The starting design is a 126-residue nanobody, a single antibody domain with three binding loops (CDR1, CDR2 and CDR3) on a supporting framework. Its target is a DUF5348 domain-containing protein from Acetobacterium, possibly just one domain of it, and at the outset the nanobody has no reliably predicted place on that surface. Nothing here is measured: every structure and every outcome is computed.

Target sequence: MKKGTLLVSGNKTYQIVGLNGRDLVLVETSGNYDQVLIYGPQELWLLIEENRFELVVEGKKKSSGKK

Starting design: QVQLQESGGGLVQAGGSLTLSCAVSGLISRLYLMGWFRQAPGKEREFVAAIFTSGGDTYYTDSVKGRFTISRDNAKNTVFLQMNSLKPEDTAVYYCAALERRGGSLVFSKSTADYWGQGTQVTVSS

Predicted complex (target, then binder):
């Protein structure tokens, strides 16, 4: 995952804005801008696998394998 | 364990500049992230800027990008917010906040920051 990647959780959208060491720094881009989230890369991938976050793929609504 | 004290607030005309300071004391070595929030009358407290204690990377809310700069003086344990091109909508009480390093994921927000200062008023007249 890289800077600029968008993720959705519930009705909120987040963007990866950079790194701190190996940790990914995310900020909410919907409305309120009220928090900064910090995840290890493996932890964020686990959350995506658990459907707590969904990746937003440019040009498509959601690009997950159908199976 | 950590004390935060803001200073530098005041009244300034639109287009003007102001520098806020946050003096940090106590167990400073435990801090991972420091930053600024603000609360305008009748609004929720909102994130403004953050700086990481290691590496010094910074993040800003969109409405202040290009106008505000957060920085640290490690030797003096002080965090600064340089505010330029001030607008009336920047009027608020500004709070210094800090977050300790913990294992796992972290959130720096109005509900999860570990330490807060008492706030300093910034008023921008049109």
């Amino acid at each position: 995952m890289k800077k600029g990647t968008l993720l959705v959780s519930g009705n909120k959208t987040y963007q990866i804005v950079g790194l701190n060491g190996r940790d990914l720094v995310l900020v909410e881009t919907s409305g309120n801008y009220d928090q900064v989230l910090i995840y290890g890369p493996q932890e964020l991938w686990l959350l995506i696998e658990e459907n707590r976050f969904e990746l937003v793929v440019e040009g498509k609504k959601k690009s997950s394998g159908k199976k | 364990q950590v004390q935060l004290q803001e200073s530098g607030g005041g009244l300034v005309q639109a287009g003007g500049s102001l520098t806020l300071s946050c003096a940090v004391s106590g167990l400073i070595s435990r801090l991972y992230l420091m930053g600024w929030f603000r609360q305008a009358p009748g609004k929720e407290r909102e994130f403004v800027a953050a700086i990481f204690t290691s590496g010094g990377d910074t993040y800003y809310t969109d409405s202040v990008k290009g106008r505000f700069t957060i920085s640290r003086d490690n030797a003096k344990n002080t965090v600064f917010l340089q505010m330029n091109s001030l607008k009336p909508e920047d009027t608020a009480v500004y709070y210094c906040a800090a977050l300790e390093r913990r294992g796992g994921s972290l959130v720096f927000s109005k509900s999860t920051a570990d330490y807060w200062g008492q706030g300093t008023q910034v008023t921008v007249s049109s």

Residues are numbered sequentially along each chain, not by an antibody scheme. Every edit is to the binder, and each trial is compared with the template, the best design so far.

Q: Is S105G, in CDR3, likely to improve, impair or maintain binding?

A: Likely to improve it greatly. The design now settles on the target, with the backbone of G105 hydrogen-bonding to E43 in a target helix. With no earlier pose to compare, the contacts cannot say why removing the serine side chain helps. S105G enters the template.

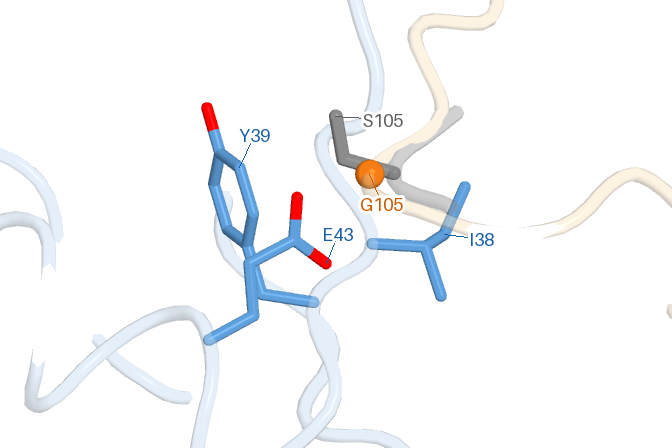
S105G beside target I38, Y39 and E43, with the old side chain gray, the new one orange and target residues blue. Each close-up shows one of several predicted models, with close polar atoms joined by dashes; the text goes by what most predictions agree on, which may be fewer bonds.

Q: Is complex formation favoured or disfavoured by Y32T, Y59R and R101F together?

A: Strongly disfavoured in the prediction, which no longer places the binder reliably. In the template, CDR1's Y32 hydrogen-bonds to target N20 and D23 and rests against N20 and I38. CDR2's Y59 covers target V17 and V25, and CDR3's R101 forms a salt bridge with target D23. All three loops change, so no single edit can be blamed.

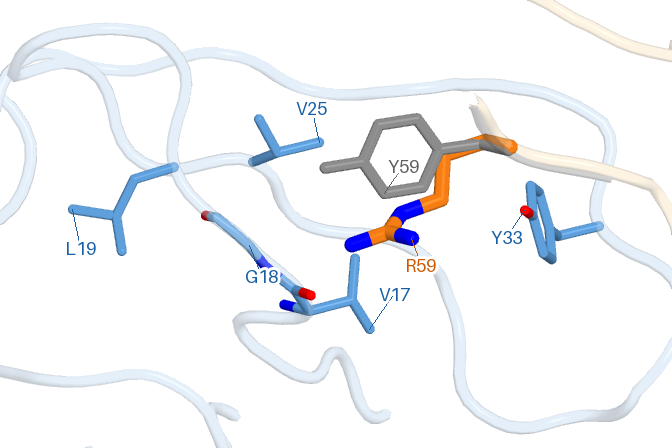
Y59R, laid onto the earlier pose, with target V17, L19, V25 and Y33.

Q: Would the R101S variant bind better or worse than the template?

A: Far worse, by prediction, with no dependable pose. Serine is short and uncharged and cannot replace arginine's salt bridge to target D23, which suggests that this charge pair helps anchor the template.

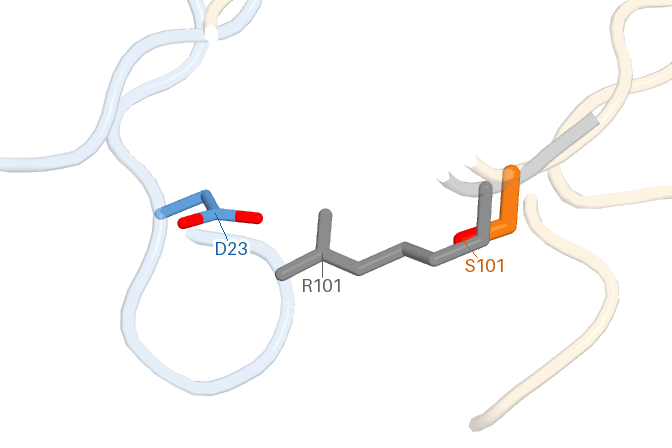
R101S with target D23.

Q: Should we expect G104E, in CDR3, to improve, impair or maintain binding?

A: Expect it to impair binding greatly. Glycine and glutamate both only graze target E43, so the contacts do not explain the drop. The loop may need glycine's flexibility or small size here, and a negative charge near E43 could add to the cost.

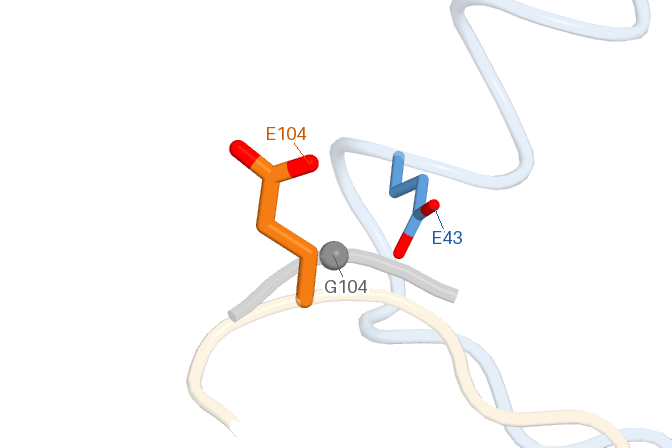
G104E with target E43.

Q: Do Y32M, Y59H and S109K together favour or disfavour the complex?

A: They are predicted to disfavour it heavily, and its arrangement becomes uncertain. Methionine lacks the hydroxyl of Y32, histidine offers target V17 and V25 a smaller, more polar ring, and lysine puts a long, charged chain where CDR3's S109 meets target Q35. Their effects cannot be separated.

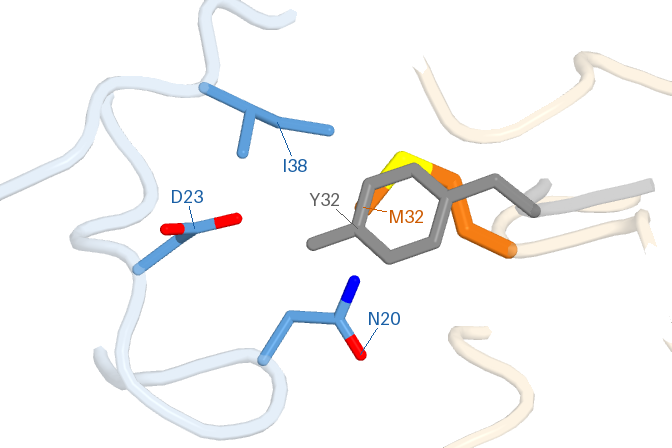
Y32M with target N20, D23 and I38.

Q: Would L33P, in CDR1, make a better or worse binder?

A: A far worse one in the model, without a settled position. L33 makes only glancing contact with target I38, so little direct contact is at stake. Leucine may instead support the local fold, which proline, with its rigid ring and missing backbone NH, could distort.

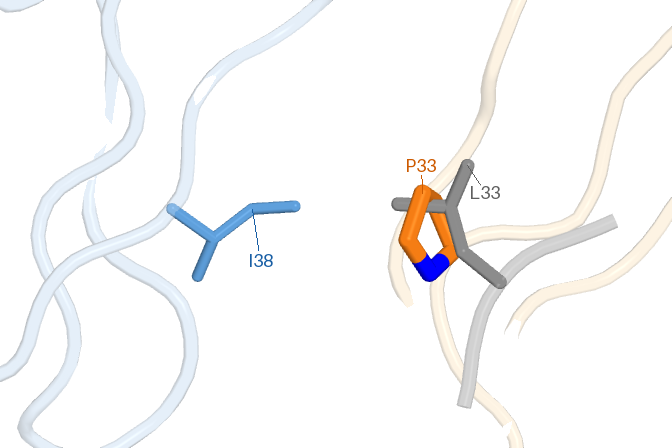
L33P with target I38.

Q: Is Y59L likely to improve, impair or maintain binding?

A: Likely to impair it. Tyrosine lies across V17 and V25 on the target's strands, whereas leucine touches V36 instead. Elsewhere, binder Y32 stops leaning on target N20, framework F47 leaves target D34, and framework T61 loses its hydrogen bond to target N32. The broad ring seems to seat this side of the binder better than leucine does.

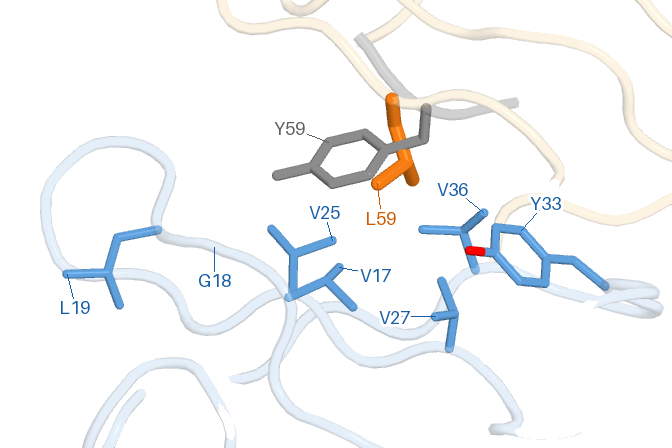
Y59L with target V17, V25 and V36.

Q: Is complex formation favoured or disfavoured by S54R with L106N?

A: Favoured, according to the prediction. In CDR2, S54 only brushes target N20, while R54 makes a hydrogen bond to it involving the backbone, although binder Y32 gives up its own contacts with N20. In CDR3, N106 keeps both leucine's backbone pairing with target I38 and its contact with that residue. Neither edit is tested alone, and both join the template.

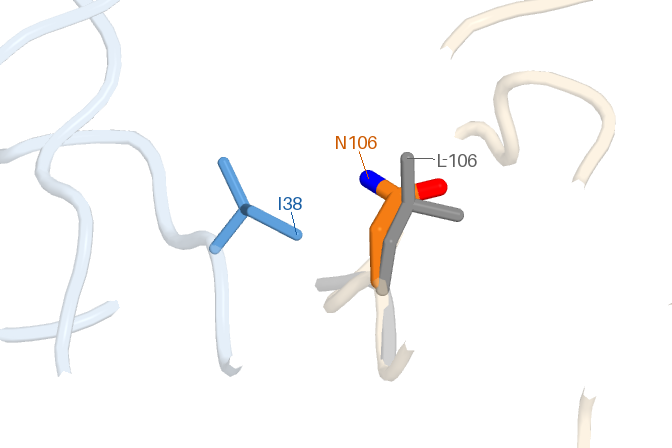
L106N with target I38.

Q: Would a variant with L33T, Y59I and N106R bind better or worse?

A: Neither; predicted binding is about the same. T33 hydrogen-bonds to target N20, I59 exchanges target V25 for V36 while keeping V17, and R106 retains only the backbone pairing with target I38. Binder Y32 returns to N20 and R54 pairs with the backbone of target G21, but framework F47, Y60 and T61 lose contacts with the target's N32–D34 loop. Gains and losses may cancel, and the template is unchanged.

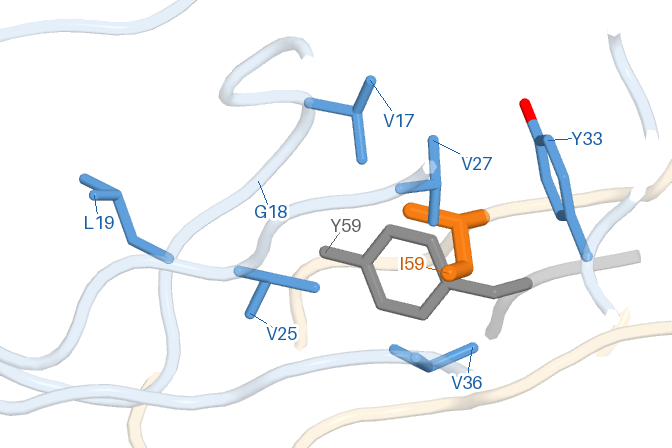
Y59I with target V17, V25 and V36.

Q: Should we expect Y32N to improve, impair or maintain binding?

A: Expect severe impairment, with no trustworthy pose. Here Y32 hydrogen-bonds to target D23 and lies against I38. Asparagine can form hydrogen bonds too, but it probably lacks the reach and nonpolar surface to cover I38.

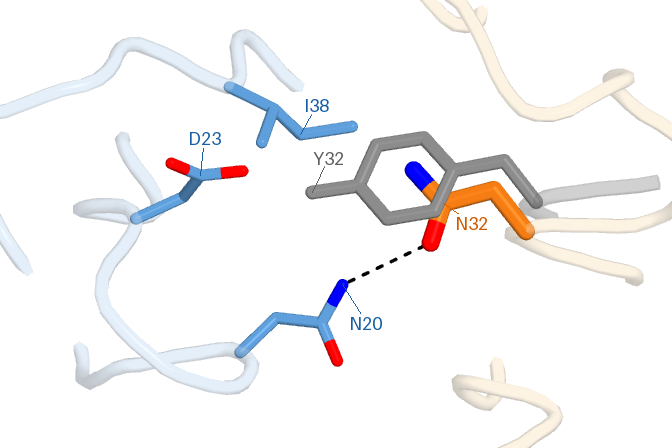
Y32N with target N20, D23 and I38.

Q: Is the complex favoured or disfavoured by Y32T with V107Y?

A: Strongly disfavoured in the model, which cannot settle on a placement. Threonine again shortens position 32, while tyrosine enlarges CDR3's compact V107, which nestles against target Q35 and L37. Lost coverage, crowding or both could be responsible.

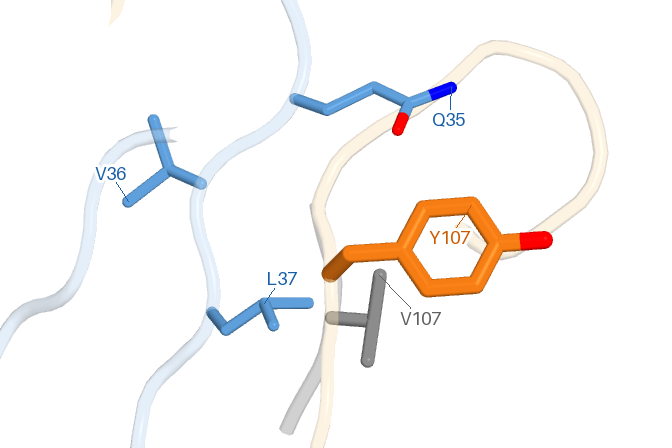
V107Y with target Q35, V36 and L37.

Q: Would the G105S variant bind better or worse than the template?

A: Better, by prediction. In place of glycine's backbone hydrogen bond to target E43, serine rests against target Y39 and E43, and neighbouring G104 gains a backbone pairing with target G40. This reverses the first edit, but with R54 and N106 now present, so a residue's value appears to depend on its surroundings. S105 returns to the template.

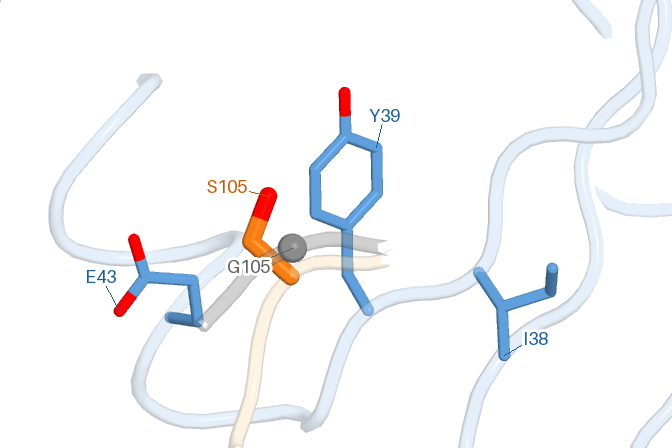
G105S with target I38, Y39 and E43.

Q: Is N106R on its own likely to improve, impair or maintain binding?

A: Likely to impair it greatly. Arginine keeps asparagine's contacts with target I38, but other links go: binder F52 with I38, R101 with target D23, and G104 with target G40. The long, charged side chain may unsettle its neighbours, although it was tolerated alongside L33T and Y59I on an earlier template.

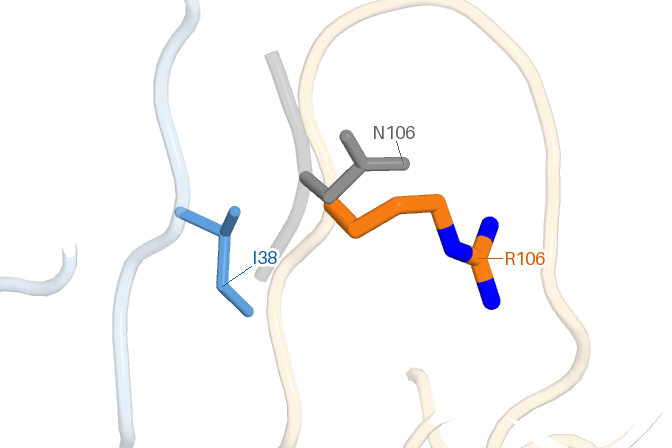
N106R with target I38.

Q: Do R101H and N106I together favour or disfavour the complex?

A: The prediction strongly disfavours it and leaves the pose unresolved. Histidine is short and mostly neutral, a poor substitute in the salt bridge to target D23. That fits the R101S result, but isoleucine's branching near the backbone at 106, opposite target I38, may also matter.

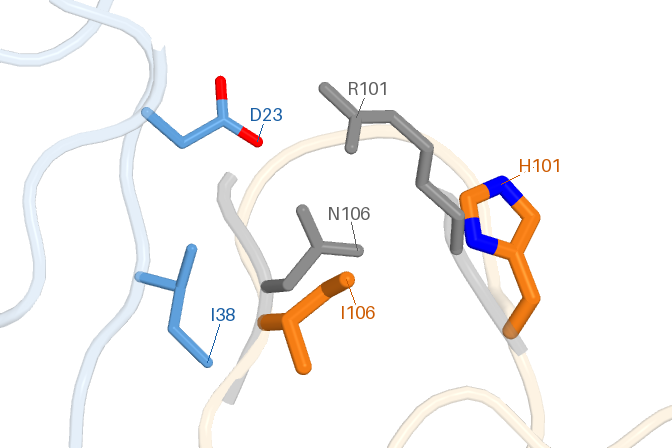
N106I and R101H with target D23 and I38.

Q: Would G104I make a better or worse binder?

A: A far worse one, as computed. Isoleucine presses against target E43, but the backbone pairing with target G40 disappears, as does the hydrogen bond from binder R54 to target N20. Both a charged and a nonpolar replacement have now fared badly, suggesting that this spot needs glycine's size or backbone freedom.

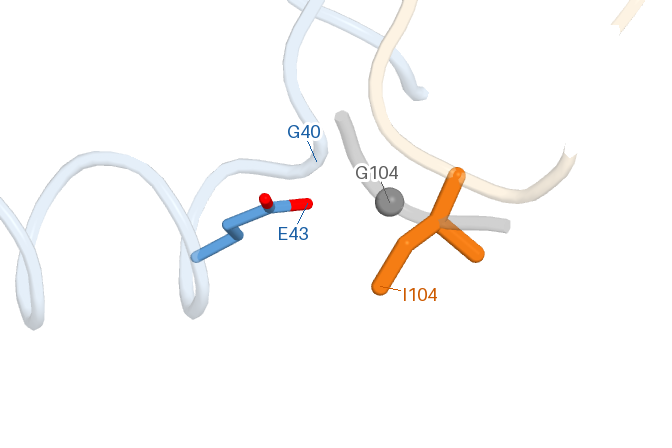
G104I with target G40 and E43.

Q: Should we expect N106A with F108L to improve, impair or maintain binding?

A: Expect a large impairment and no clear pose. In the template, CDR3's N106 and F108 pair backbone to backbone with target I38 and V36, much like adjacent strands in a sheet. Alanine and leucine could still make such bonds, so the larger side chains may help hold the loop in shape, though which one matters is unresolved.

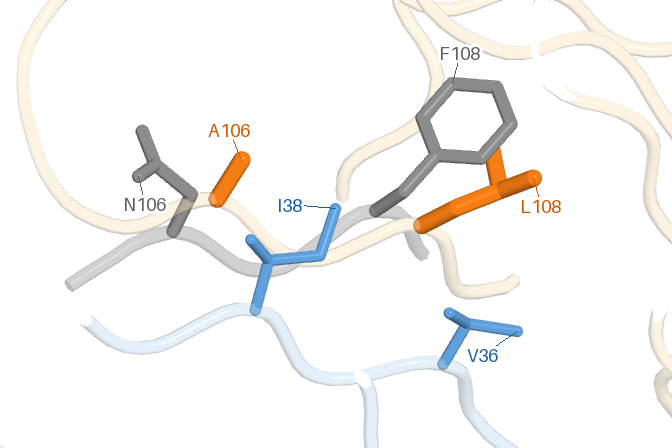
N106A and F108L with target V36 and I38.

Q: Is complex formation favoured or disfavoured by N106R with S109L?

A: Strongly disfavoured in the prediction, with the binder's position left in doubt. Leucine adds nonpolar bulk where S109 meets the polar target Q35. However, N106R alone is already costly on this template, so little can be concluded about position 109.

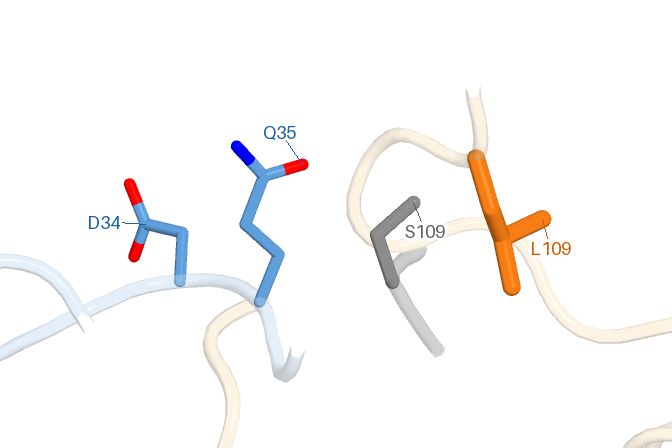
S109L, laid onto the earlier pose, with target D34 and Q35.

Q: Would the L33A variant bind better or worse than the template?

A: Far worse, by prediction, and it cannot be placed with confidence. L33 now sits against target I38, and alanine is probably too short to preserve that contact or support the surrounding loop.

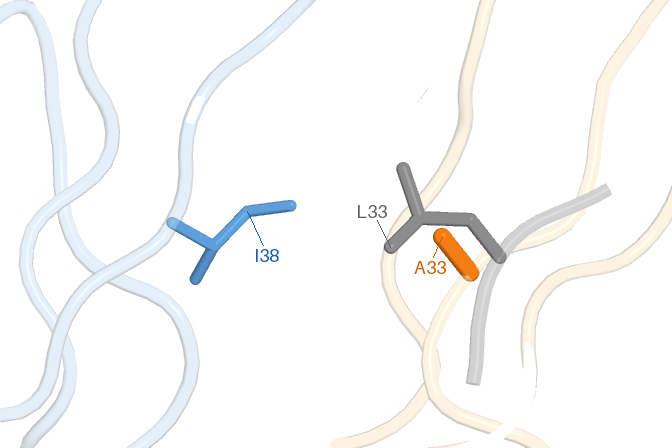
L33A with target I38.

Q: Are Y32M, L33M and S105Y together likely to improve, impair or maintain binding?

A: Likely to improve it. M32 drops tyrosine's hydrogen bond to target D23 but stays against I38, and M33 reaches target V36 as well as I38. Y105 keeps serine's contacts with target Y39 and E43 and extends to L47 in the helix. Binder N106 also gains a hydrogen bond to the backbone of target I38. Wider nonpolar coverage plausibly outweighs the lost bond, though no edit earns individual credit. All three are kept.

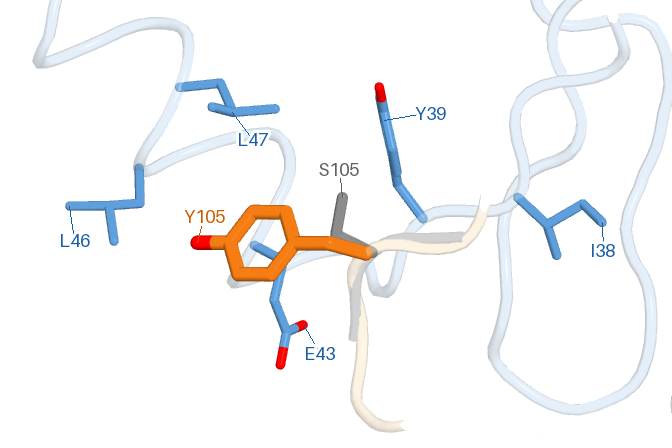
S105Y with target I38, Y39, E43, L46 and L47.

This variant is the best overall. It differs from the start by Y32M, L33M, S54R, S105Y and L106N, and is predicted to bind far better, with a confidently modelled interface.

Final design: QVQLQESGGGLVQAGGSLTLSCAVSGLISRLMMMGWFRQAPGKEREFVAAIFTRGGDTYYTDSVKGRFTISRDNAKNTVFLQMNSLKPEDTAVYYCAALERRGGYNVFSKSTADYWGQGTQVTVSS

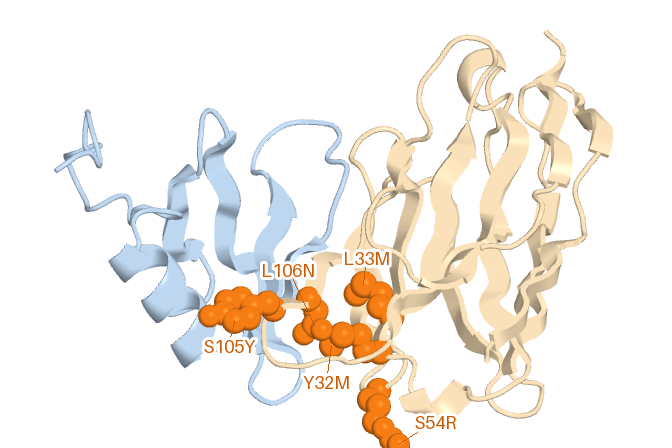
The final complex, with the target pale blue, the binder pale orange and the side chains that differ from the start as orange spheres.

The predictions favour a binder whose CDR3 runs along the target's V36–G40 stretch, with G104, N106 and F108 pairing through their backbones. They favour glycine at 104 and asparagine at 106, and accommodate a large aromatic residue at 105 reaching toward the target helix. Compact V107 and S109 meet target Q35, though neither is tested alone.

Around that stretch, the predictions favour sizeable, largely nonpolar side chains: binder positions 32, 33 and F52 gather on target I38, and Y59 covers target V17 and V25. R54 hydrogen-bonds to target N20, while framework F47 and Y60–S63 hold the target's G31–D34 loop. Arginine is also the safest choice at binder 101, since every variant replacing it fares badly, even though its salt bridge to target D23 is not among the final modelled contacts.

The changes they discourage in the binder are short polar residues at 32, proline or alanine at 33, leucine at 59, bulk at 104 and arginine at 106 on its own. As position 105 shows, such preferences can shift when the rest of the design changes.